The binder covers a patch of ribosome-binding factor A, from a PVC-group bacterium, formed by the protein's N-terminal helix, the end of a later helix and the loop that follows it. Valines and leucines make part of this surface greasy, while arginines and a lysine give it positive charge.

Target sequence: MSVDRLVRVNELLKREIGLSLYRVITEGDFDLSAVTITKVTVSKDLAAARVLVSIRDHEEERGQMLESLMAHRGAIQKLVSSVVVLKRTPRLHFELDTSIEEGDRVLRLLTDLDPADGGAAPADSGPGAAERPAREGG

Starting minibinder, 77 residues: PPPYYAGFSREELEDLMEGFQEKMPGYARELRRLLRSGRRERAREIFYGEPARRLSGFLDEEELEAFFAFLAEELAQ

This is the structural model for those sequences.
């Protein structure tokens, strides 16, 4: 598929996956307002799609929240399949978006090495600790 | 003119046609019927209704036209 069409498919999937979350995830204790689909990248053969997810706050629960999203994959794919006129719907693979966390971790690492801080702890305890998508100067 | 334009390969157009036939089979059958009977303008009207609306999520106007031209060739035979 051409690059321009792949970009449009990525944007279509990002929109439809985001909309489908509010229809599929009905658990009252799941904080959907903290979840943002930040990027979708579909494979050139349209067989698979990476779905990057940012979860604002909930630092200790993000792994579990991602697992809950993945448990709904089949239902999400069914809804997306109904609005996307393609030979088949790509299989969705959900991942945490750590781009903000990686930038913040580098800044904290530099700051934690500041002598005034006195007892720097290594900032690389978990590269997957995402907090929210990049909001500033994107 | 080349049979495939707007940046499509033949394989891409075949995949789109297969998806269209699978996801919108009633429209695909109606287009085939009209195209085989030489009623291309009526087939175009039908295509630019609901089919084009759903496809416009990822096809632009030139790509929609190219896909209809491909369907008109393939479904008429």
């Amino acid at each position: 598929m051409s690059v321009d069409r792949l970009v449009r498919v990525n944007e279509l999937l990002k929109r439809e996956i985001g909309l489908s979350l509010y229809r599929v995830i009905t658990e009252g204790d799941f904080d959907l307002s903290a979840v943002t689909i930040t990027k979708v990248t579909v494979s050139k053969d349209l067989a698979a799609a990476r779905v990057l997810v940012s979860i604002r706050d909930h630092e200790e629960e993000r792994g579990q929240m991602l697992e809950s999203l993945m448990a709904h994959r089949g239902a999400i794919q069914k809804l997306v399949s109904s609005v996307v006129v393609l030979k088949r719907t790509p299989r969705l693979h959900f991942e945490l978006d750590t781009s903000i966390e990686e930038g913040d971790r580098v800044l904290r690492l530099l700051t934690d090495l500041d002598p005034a801080d006195g007892g720097a702890a290594p900032a690389d305890s978990g590269p997957g600790a995402a907090e929210r998508p990049a909001r500033e100067g994107g | 003119p080349p049979p495939y334009y707007a940046g499509f390969s033949r394989e891409e157009l075949e995949d789109l046609m297969e998806g269209f036939q699978e996801k919108m089979p009633g429209y695909a059958r109606e287009l085939r019927r009209l195209l085989r009977s030489g009623r291309r303008e009526r087939a175009r009207e039908i295509f630019y209704g609901e089919p084009a609306r759903r496809l416009s999520g990822f096809l632009d106007e030139e790509e929609l036209e190219a896909f209809f031209a491909f369907l008109a060739e393939e479904l008429a035979q």

All structures and changes in binding described here come from computation, and none has been measured.

## Round 1: G19A

For the G19A variant, we'd expect stronger binding than the starting design's. Gly19, in the binder's first helix, only grazes the target's Val85, Leu86 and Lys87, whereas alanine rests against Val85 and Leu86. Its methyl probably fills a small hydrophobic gap and steadies the helix. Elsewhere, binder Phe58 gains contact with target Arg5, and binder Lys23 loses its packing with Val85. G19A is kept.

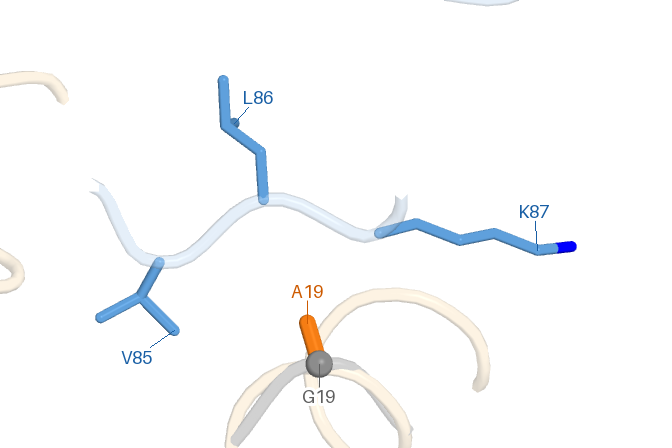
G19A beside target Val85, Leu86 and Lys87, with the old side chain in gray, the new one in orange and target residues in blue. Dashes in these pictures mark polar contacts in a single prediction; a bond that most other predictions lack is treated as absent in the text.

## Round 2: F8I and F20Y

F8I with F20Y is worth a look, because the pair leaves predicted binding about level with the best design so far. At binder loop position 8, isoleucine lies against target Arg5 as phenylalanine does, so a ring may be unnecessary. Position 20 skims target Val85 either way. Binder Phe58 loses its Arg5 contact. Neither mutation is kept.

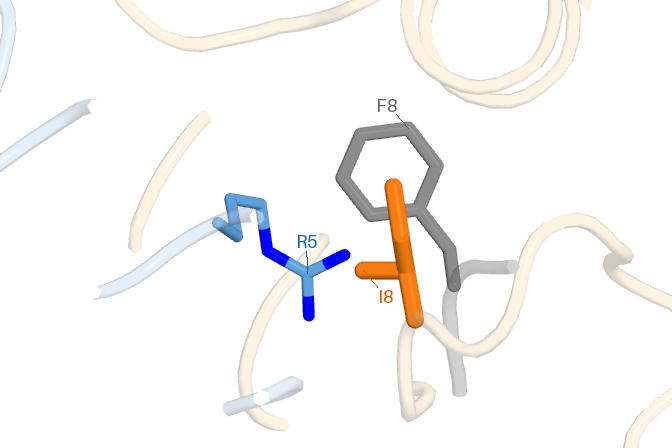
F8I with target Arg5.

## Round 3: F58N

Here is the call for F58N: predicted binding is sharply down. Phe58, in the binder's third helix, nestles among the target's Arg5, Arg8, Val9, Leu12, Val85 and Leu86, and its backbone hydrogen-bonds to Arg8. The variant cannot be placed reliably on the target. Small, polar asparagine presumably cannot replace a ring that spans this hydrophobic site. Phe58 stays.

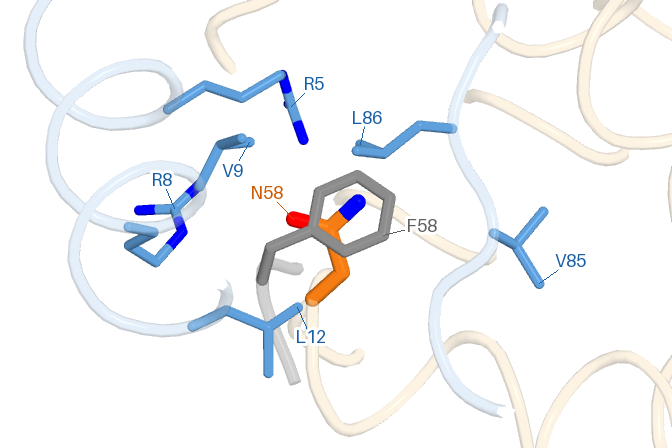
F58N among target Arg5, Arg8, Val9, Leu12, Val85 and Leu86.

## Round 4: P3E

With P3E, we'd expect binding to be stronger than for the best design so far. Neither proline nor glutamate at this spot in the binder's opening loop touches the target consistently, and binder Arg54 loses its contacts with target Ser82 and Val85. The contacts don't explain the gain, though added negative charge may suit a basic surface. P3E joins G19A.

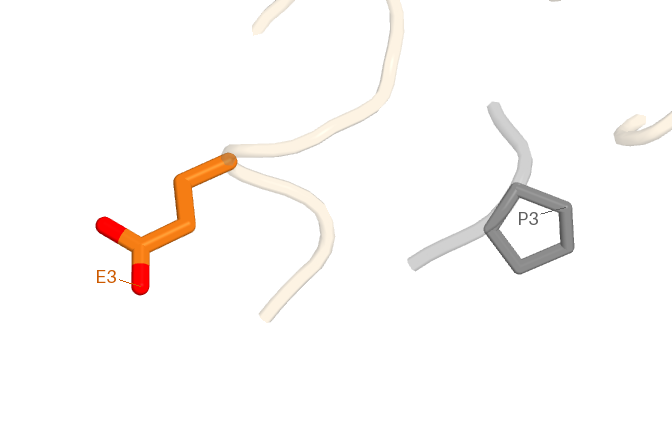
P3E, with the old binder laid onto the new pose and no target residue near enough to draw.

## Round 5: R39E

R39E deserves a look, because it doesn't noticeably move predicted binding. Binder position 39 sits in a loop and makes no lasting target contact with either side chain. Even a charge reversal has little effect here, which suggests that making the binder more negative is not enough in itself. Arg39 stays.

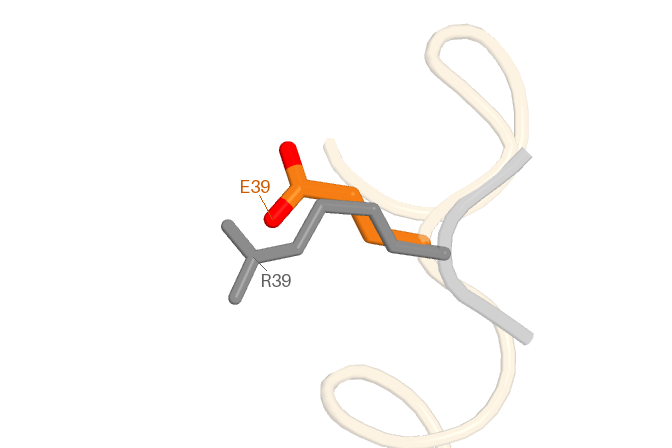
R39E, with no target residue close enough to appear.

## Round 6: F8Y

The call for F8Y is that predicted binding falls steeply. Binder Phe8 leans on target Arg5, but with tyrosine no dependable complex emerges. Since isoleucine is tolerated here alongside F20Y, the trouble may be the hydroxyl, which adds length and polarity where a nonpolar group fits. The mutation is dropped.

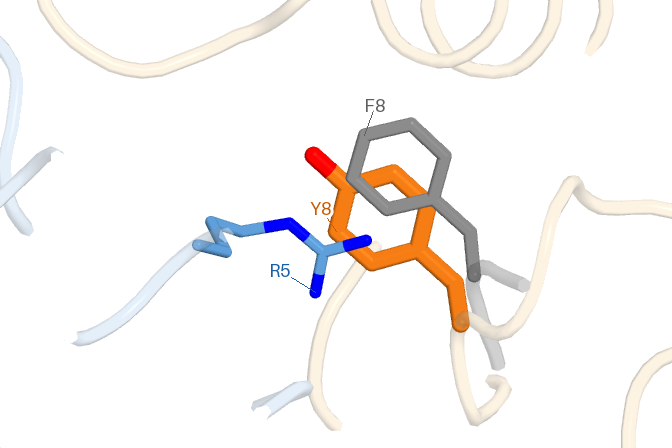
F8Y next to target Arg5.

## Round 7: G57A

The G57A variant is expected to bind more strongly than the best design so far. Gly57, in the binder's third helix, only brushes the target's Arg8, Leu12 and Arg15, while alanine settles against Leu12. As at position 19, a methyl likely adds hydrophobic contact and favors the helix. G57A is carried forward with P3E and G19A.

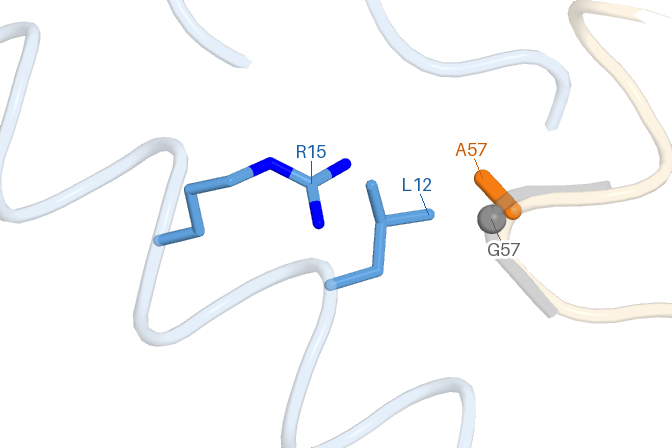
G57A with target Leu12 and Arg15.

## Round 8: F58A

F58A is worth noting, because it severely impairs predicted binding. Alanine removes the ring that binder Phe58 sets among the target's arginines, valines and leucines, and the variant has no trustworthy placement. Nonpolar alanine fares poorly just as asparagine does, so the site appears to need hydrophobic bulk. Phe58 is retained.

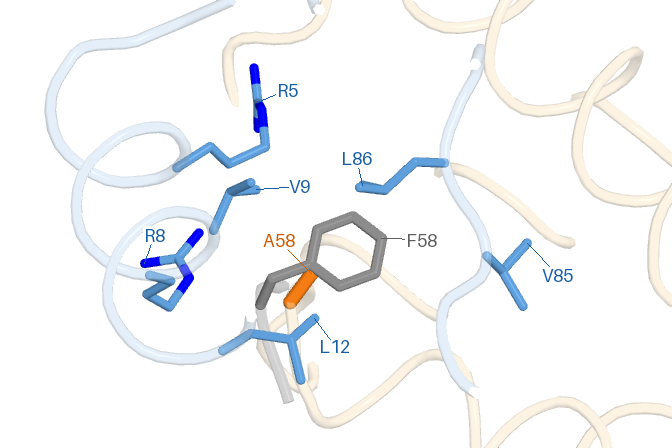
F58A surrounded by target Arg5, Arg8, Val9, Leu12, Val85 and Leu86.

## Round 9: E63Q

For E63Q, the call is that computed binding is far down. Glu63, in the binder's fourth helix, forms salt bridges with target Arg5 and Arg8. Glutamine has nearly the same shape and can still hydrogen-bond, yet the binding arrangement becomes uncertain. That points to the negative charge as the important feature. Glu63 stays.

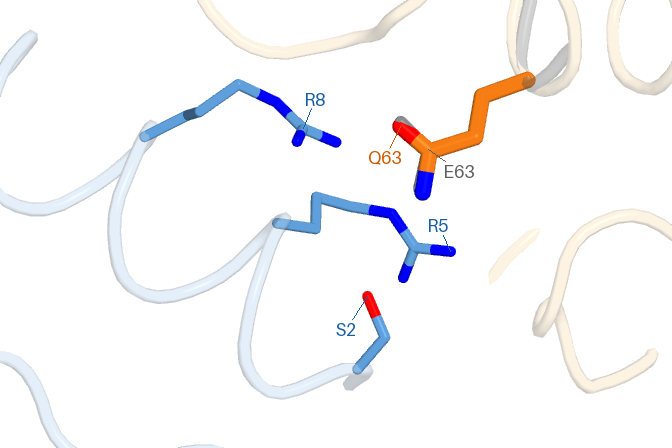
E63Q near target Ser2, Arg5 and Arg8, with the variant laid onto the earlier design's pose.

## Round 10: A19T

For A19T, we'd expect binding to be much weaker than for the best design so far. Binder Ala19 fits against target Val85 and Leu86, and threonine yields no convincing complex. The space seems to take a methyl but not a branched, polar side chain, and threonine is also less comfortable in a helix. Ala19 stays.

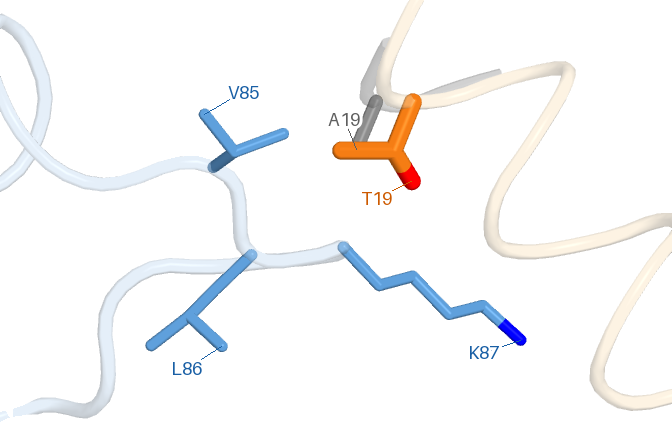
A19T facing target Val85, Leu86 and Lys87.

## Round 11: F20Y

F20Y alone merits a look, because predicted binding hardly moves. Either ring at this position in the binder's first helix only skims target Val85, so the hydroxyl seems to add little. Binder Arg54 picks up contact with Val85 as binder Lys23 gives it up. The result agrees with round 2, and the mutation is set aside.

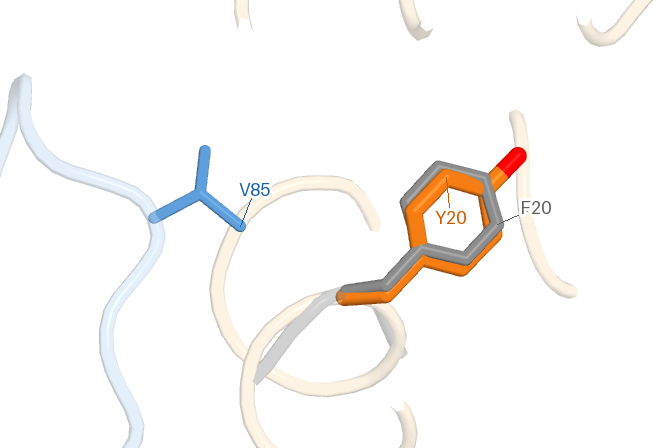
F20Y beside target Val85.

## Round 12: L16Y and L59P

Here is the call for L16Y with L59P: predicted binding drops heavily. Binder Leu16, in the first helix, lightly touches target Val85, and binder Leu59, in a loop, rests on target Arg5. The double mutant finds no reliable position. Tyrosine might crowd the interface, or proline might distort the backbone next to binder Phe58, but the effects can't be separated. Both are discarded.

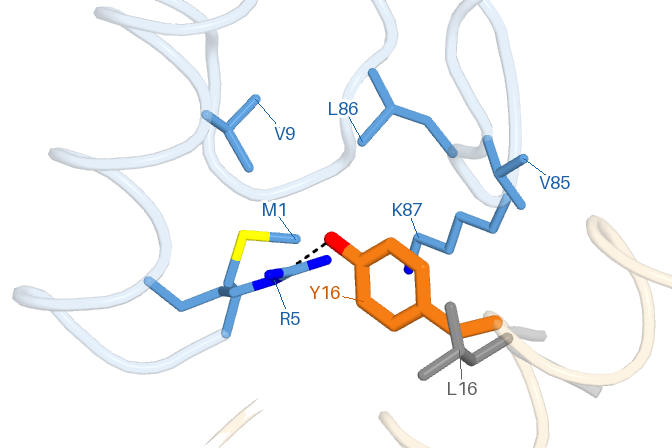
L16Y with target Met1, Arg5, Val9, Val85, Leu86 and Lys87.

## Round 13: E12F

We'd expect the E12F variant to bind far more weakly than the best design so far. Glu12, in the binder's first helix, hydrogen-bonds to the backbone of target Met1 and forms a salt bridge with target Arg5. Phenylalanine can do neither, which plausibly explains why the complex is no longer well defined. Glu12 stays.

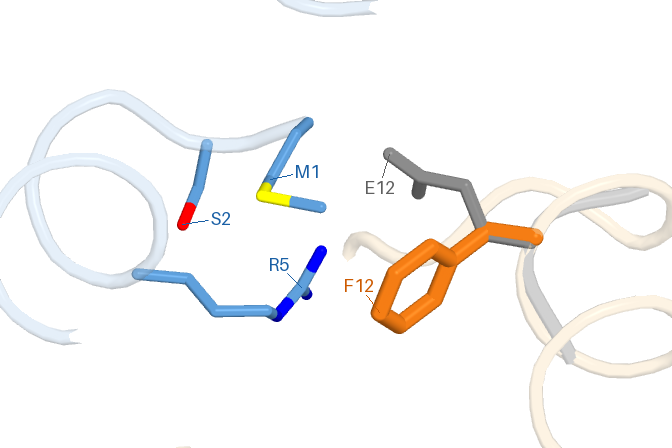
E12F near target Met1, Ser2 and Arg5, with the variant laid onto the earlier design's pose.

## Round 14: F20V and D60T

F20V with D60T is worth a look, because the pair improves predicted binding. Binder position 20 still only grazes target Val85. In a binder loop, Asp60's salt bridge with target Arg8 gives way to a faint threonine contact. Binder Arg54 gains packing with Val85, while binder Lys23 loses it. These contacts don't account for the gain, and neither mutation can be credited alone. Both are carried forward.

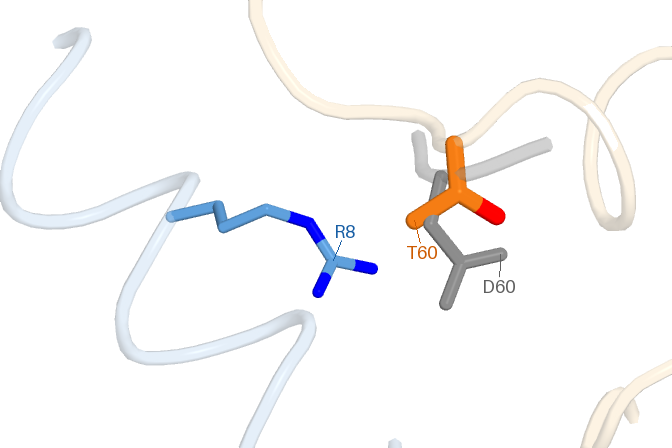
D60T next to target Arg8.

## Round 15: E63A

The call for E63A is a large fall in predicted binding. Alanine cannot make binder Glu63's salt bridges with target Arg5 and Arg8, and the variant's placement is unresolved. This fits the glutamine result. Given that Asp60 can be replaced in round 14, the acids near Arg8 are apparently not equally important. Glu63 is retained.

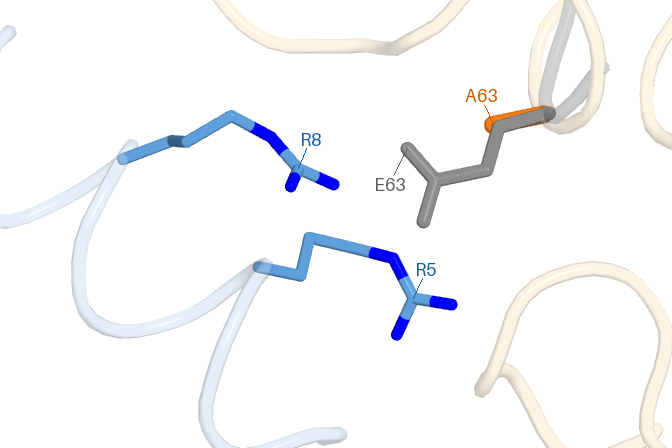
E63A with target Arg5 and Arg8, the variant laid onto the earlier design's pose.

## Round 16: K23V and R54Q

With K23V and R54Q together, we'd expect much weaker binding than for the best design so far. Binder Lys23 hydrogen-bonds to target Ser81, backbone included. Binder Arg54 bonds to the backbone of target Ser82 and lies against Val85. No dependable complex forms in the prediction. Long, basic side chains may suit the exposed carbonyls at this target helix's end, though either loss could be responsible. Neither mutation is kept.

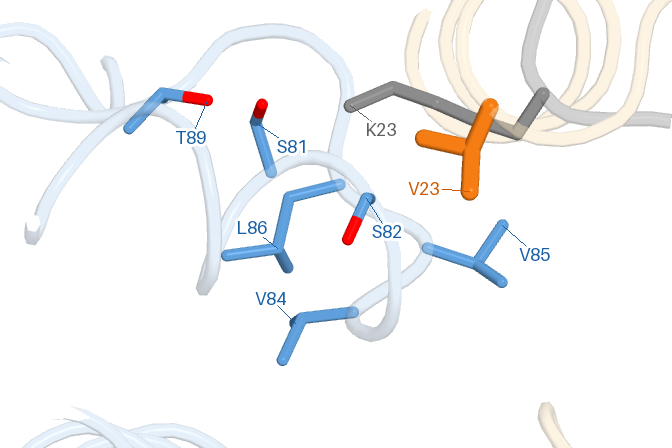
K23V with target Ser81, Ser82, Val84, Val85, Leu86 and Thr89.

## Round 17: E12I and L16V

E12I with L16V bears examining, because it greatly impairs predicted binding. Binder Glu12 holds target Met1 and Arg5, while binder Leu16 just reaches target Val85. The variant's position is uncertain. Losing the acid could be enough, judging by E12F, but branched isoleucine and valine may also unsettle the first helix. Both mutations are dropped.

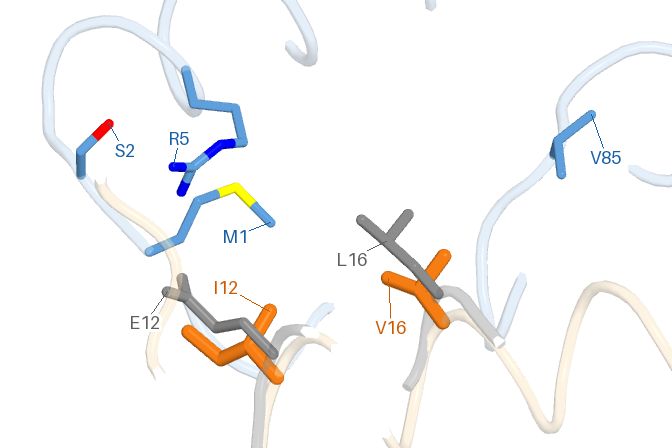
E12I and L16V near target Met1, Ser2, Arg5 and Val85, with the variant laid onto the earlier design's pose.

## Round 18: D15K

Here is the call for D15K: computed binding is down by a wide margin. Asp15, in the binder's first helix, lies against target Lys87 and forms a salt bridge with it. Lysine probably turns that attraction into repulsion, and the variant has no credible placement. Asp15 stays.

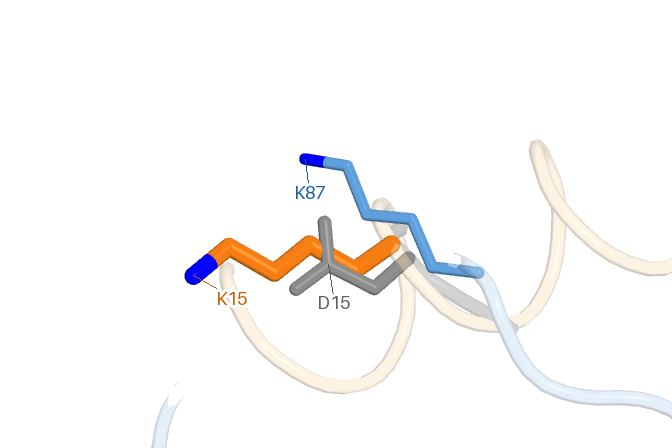
D15K facing target Lys87, with the variant laid onto the earlier design's pose.

## Round 19: E63K

For the E63K variant, we'd expect binding far below that of the best design so far. A positive charge replaces the binder glutamate that bridges target Arg5 and Arg8, and no reliable complex results. Repulsion may contribute, but neutral glutamine and alanine also fare badly, so the missing acid is the simplest explanation. The mutation is discarded.

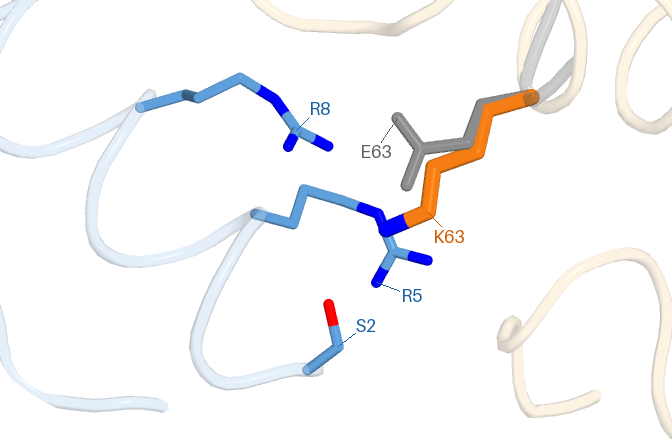
E63K near target Ser2, Arg5 and Arg8, with the variant laid onto the earlier design's pose.

## The final design

The best design overall comes from round 14 and carries P3E, G19A, F20V, G57A and D60T. It is predicted to bind far better than the starting design, with a confidently modelled interface.

Final sequence: PPEYYAGFSREELEDLMEAVQEKMPGYARELRRLLRSGRRERAREIFYGEPARRLSAFLTEEELEAFFAFLAEELAQ

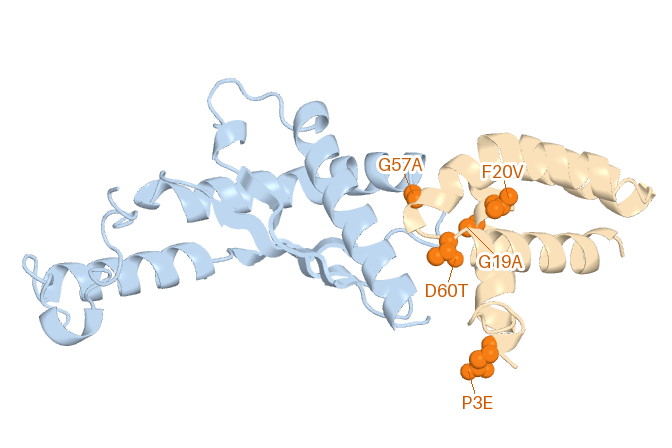
The whole final complex, with the target in pale blue, the binder in pale orange and side chains that differ from the start as orange spheres.

## What this target wants

The predictions favor a large hydrophobic side chain at binder position 58, where phenylalanine reaches the target's Val9, Leu12, Val85 and Leu86. Nearby, they favor alanine over glycine at binder positions 19 and 57, against target Val85 and Leu86 and against Leu12, respectively. Binder position 8 appears to suit a nonpolar group resting on target Arg5.

They also favor precisely placed binder acids: Glu63 between target Arg5 and Arg8, Glu12 by target Met1 and Arg5, and Asp15 by target Lys87. Binder Lys23 and Arg54, which hydrogen-bond to target Ser81 and Ser82, are worth keeping, although they are only tested together. Binder positions 20 and 39 look more forgiving, and the predicted gains from P3E and from F20V with D60T lack a clear structural explanation.

By these predictions, the changes to avoid in the binder are shrinking Phe58, removing or reversing the charge at 12, 15 or 63, placing threonine at 19 or tyrosine at 8, and combining L16Y with L59P.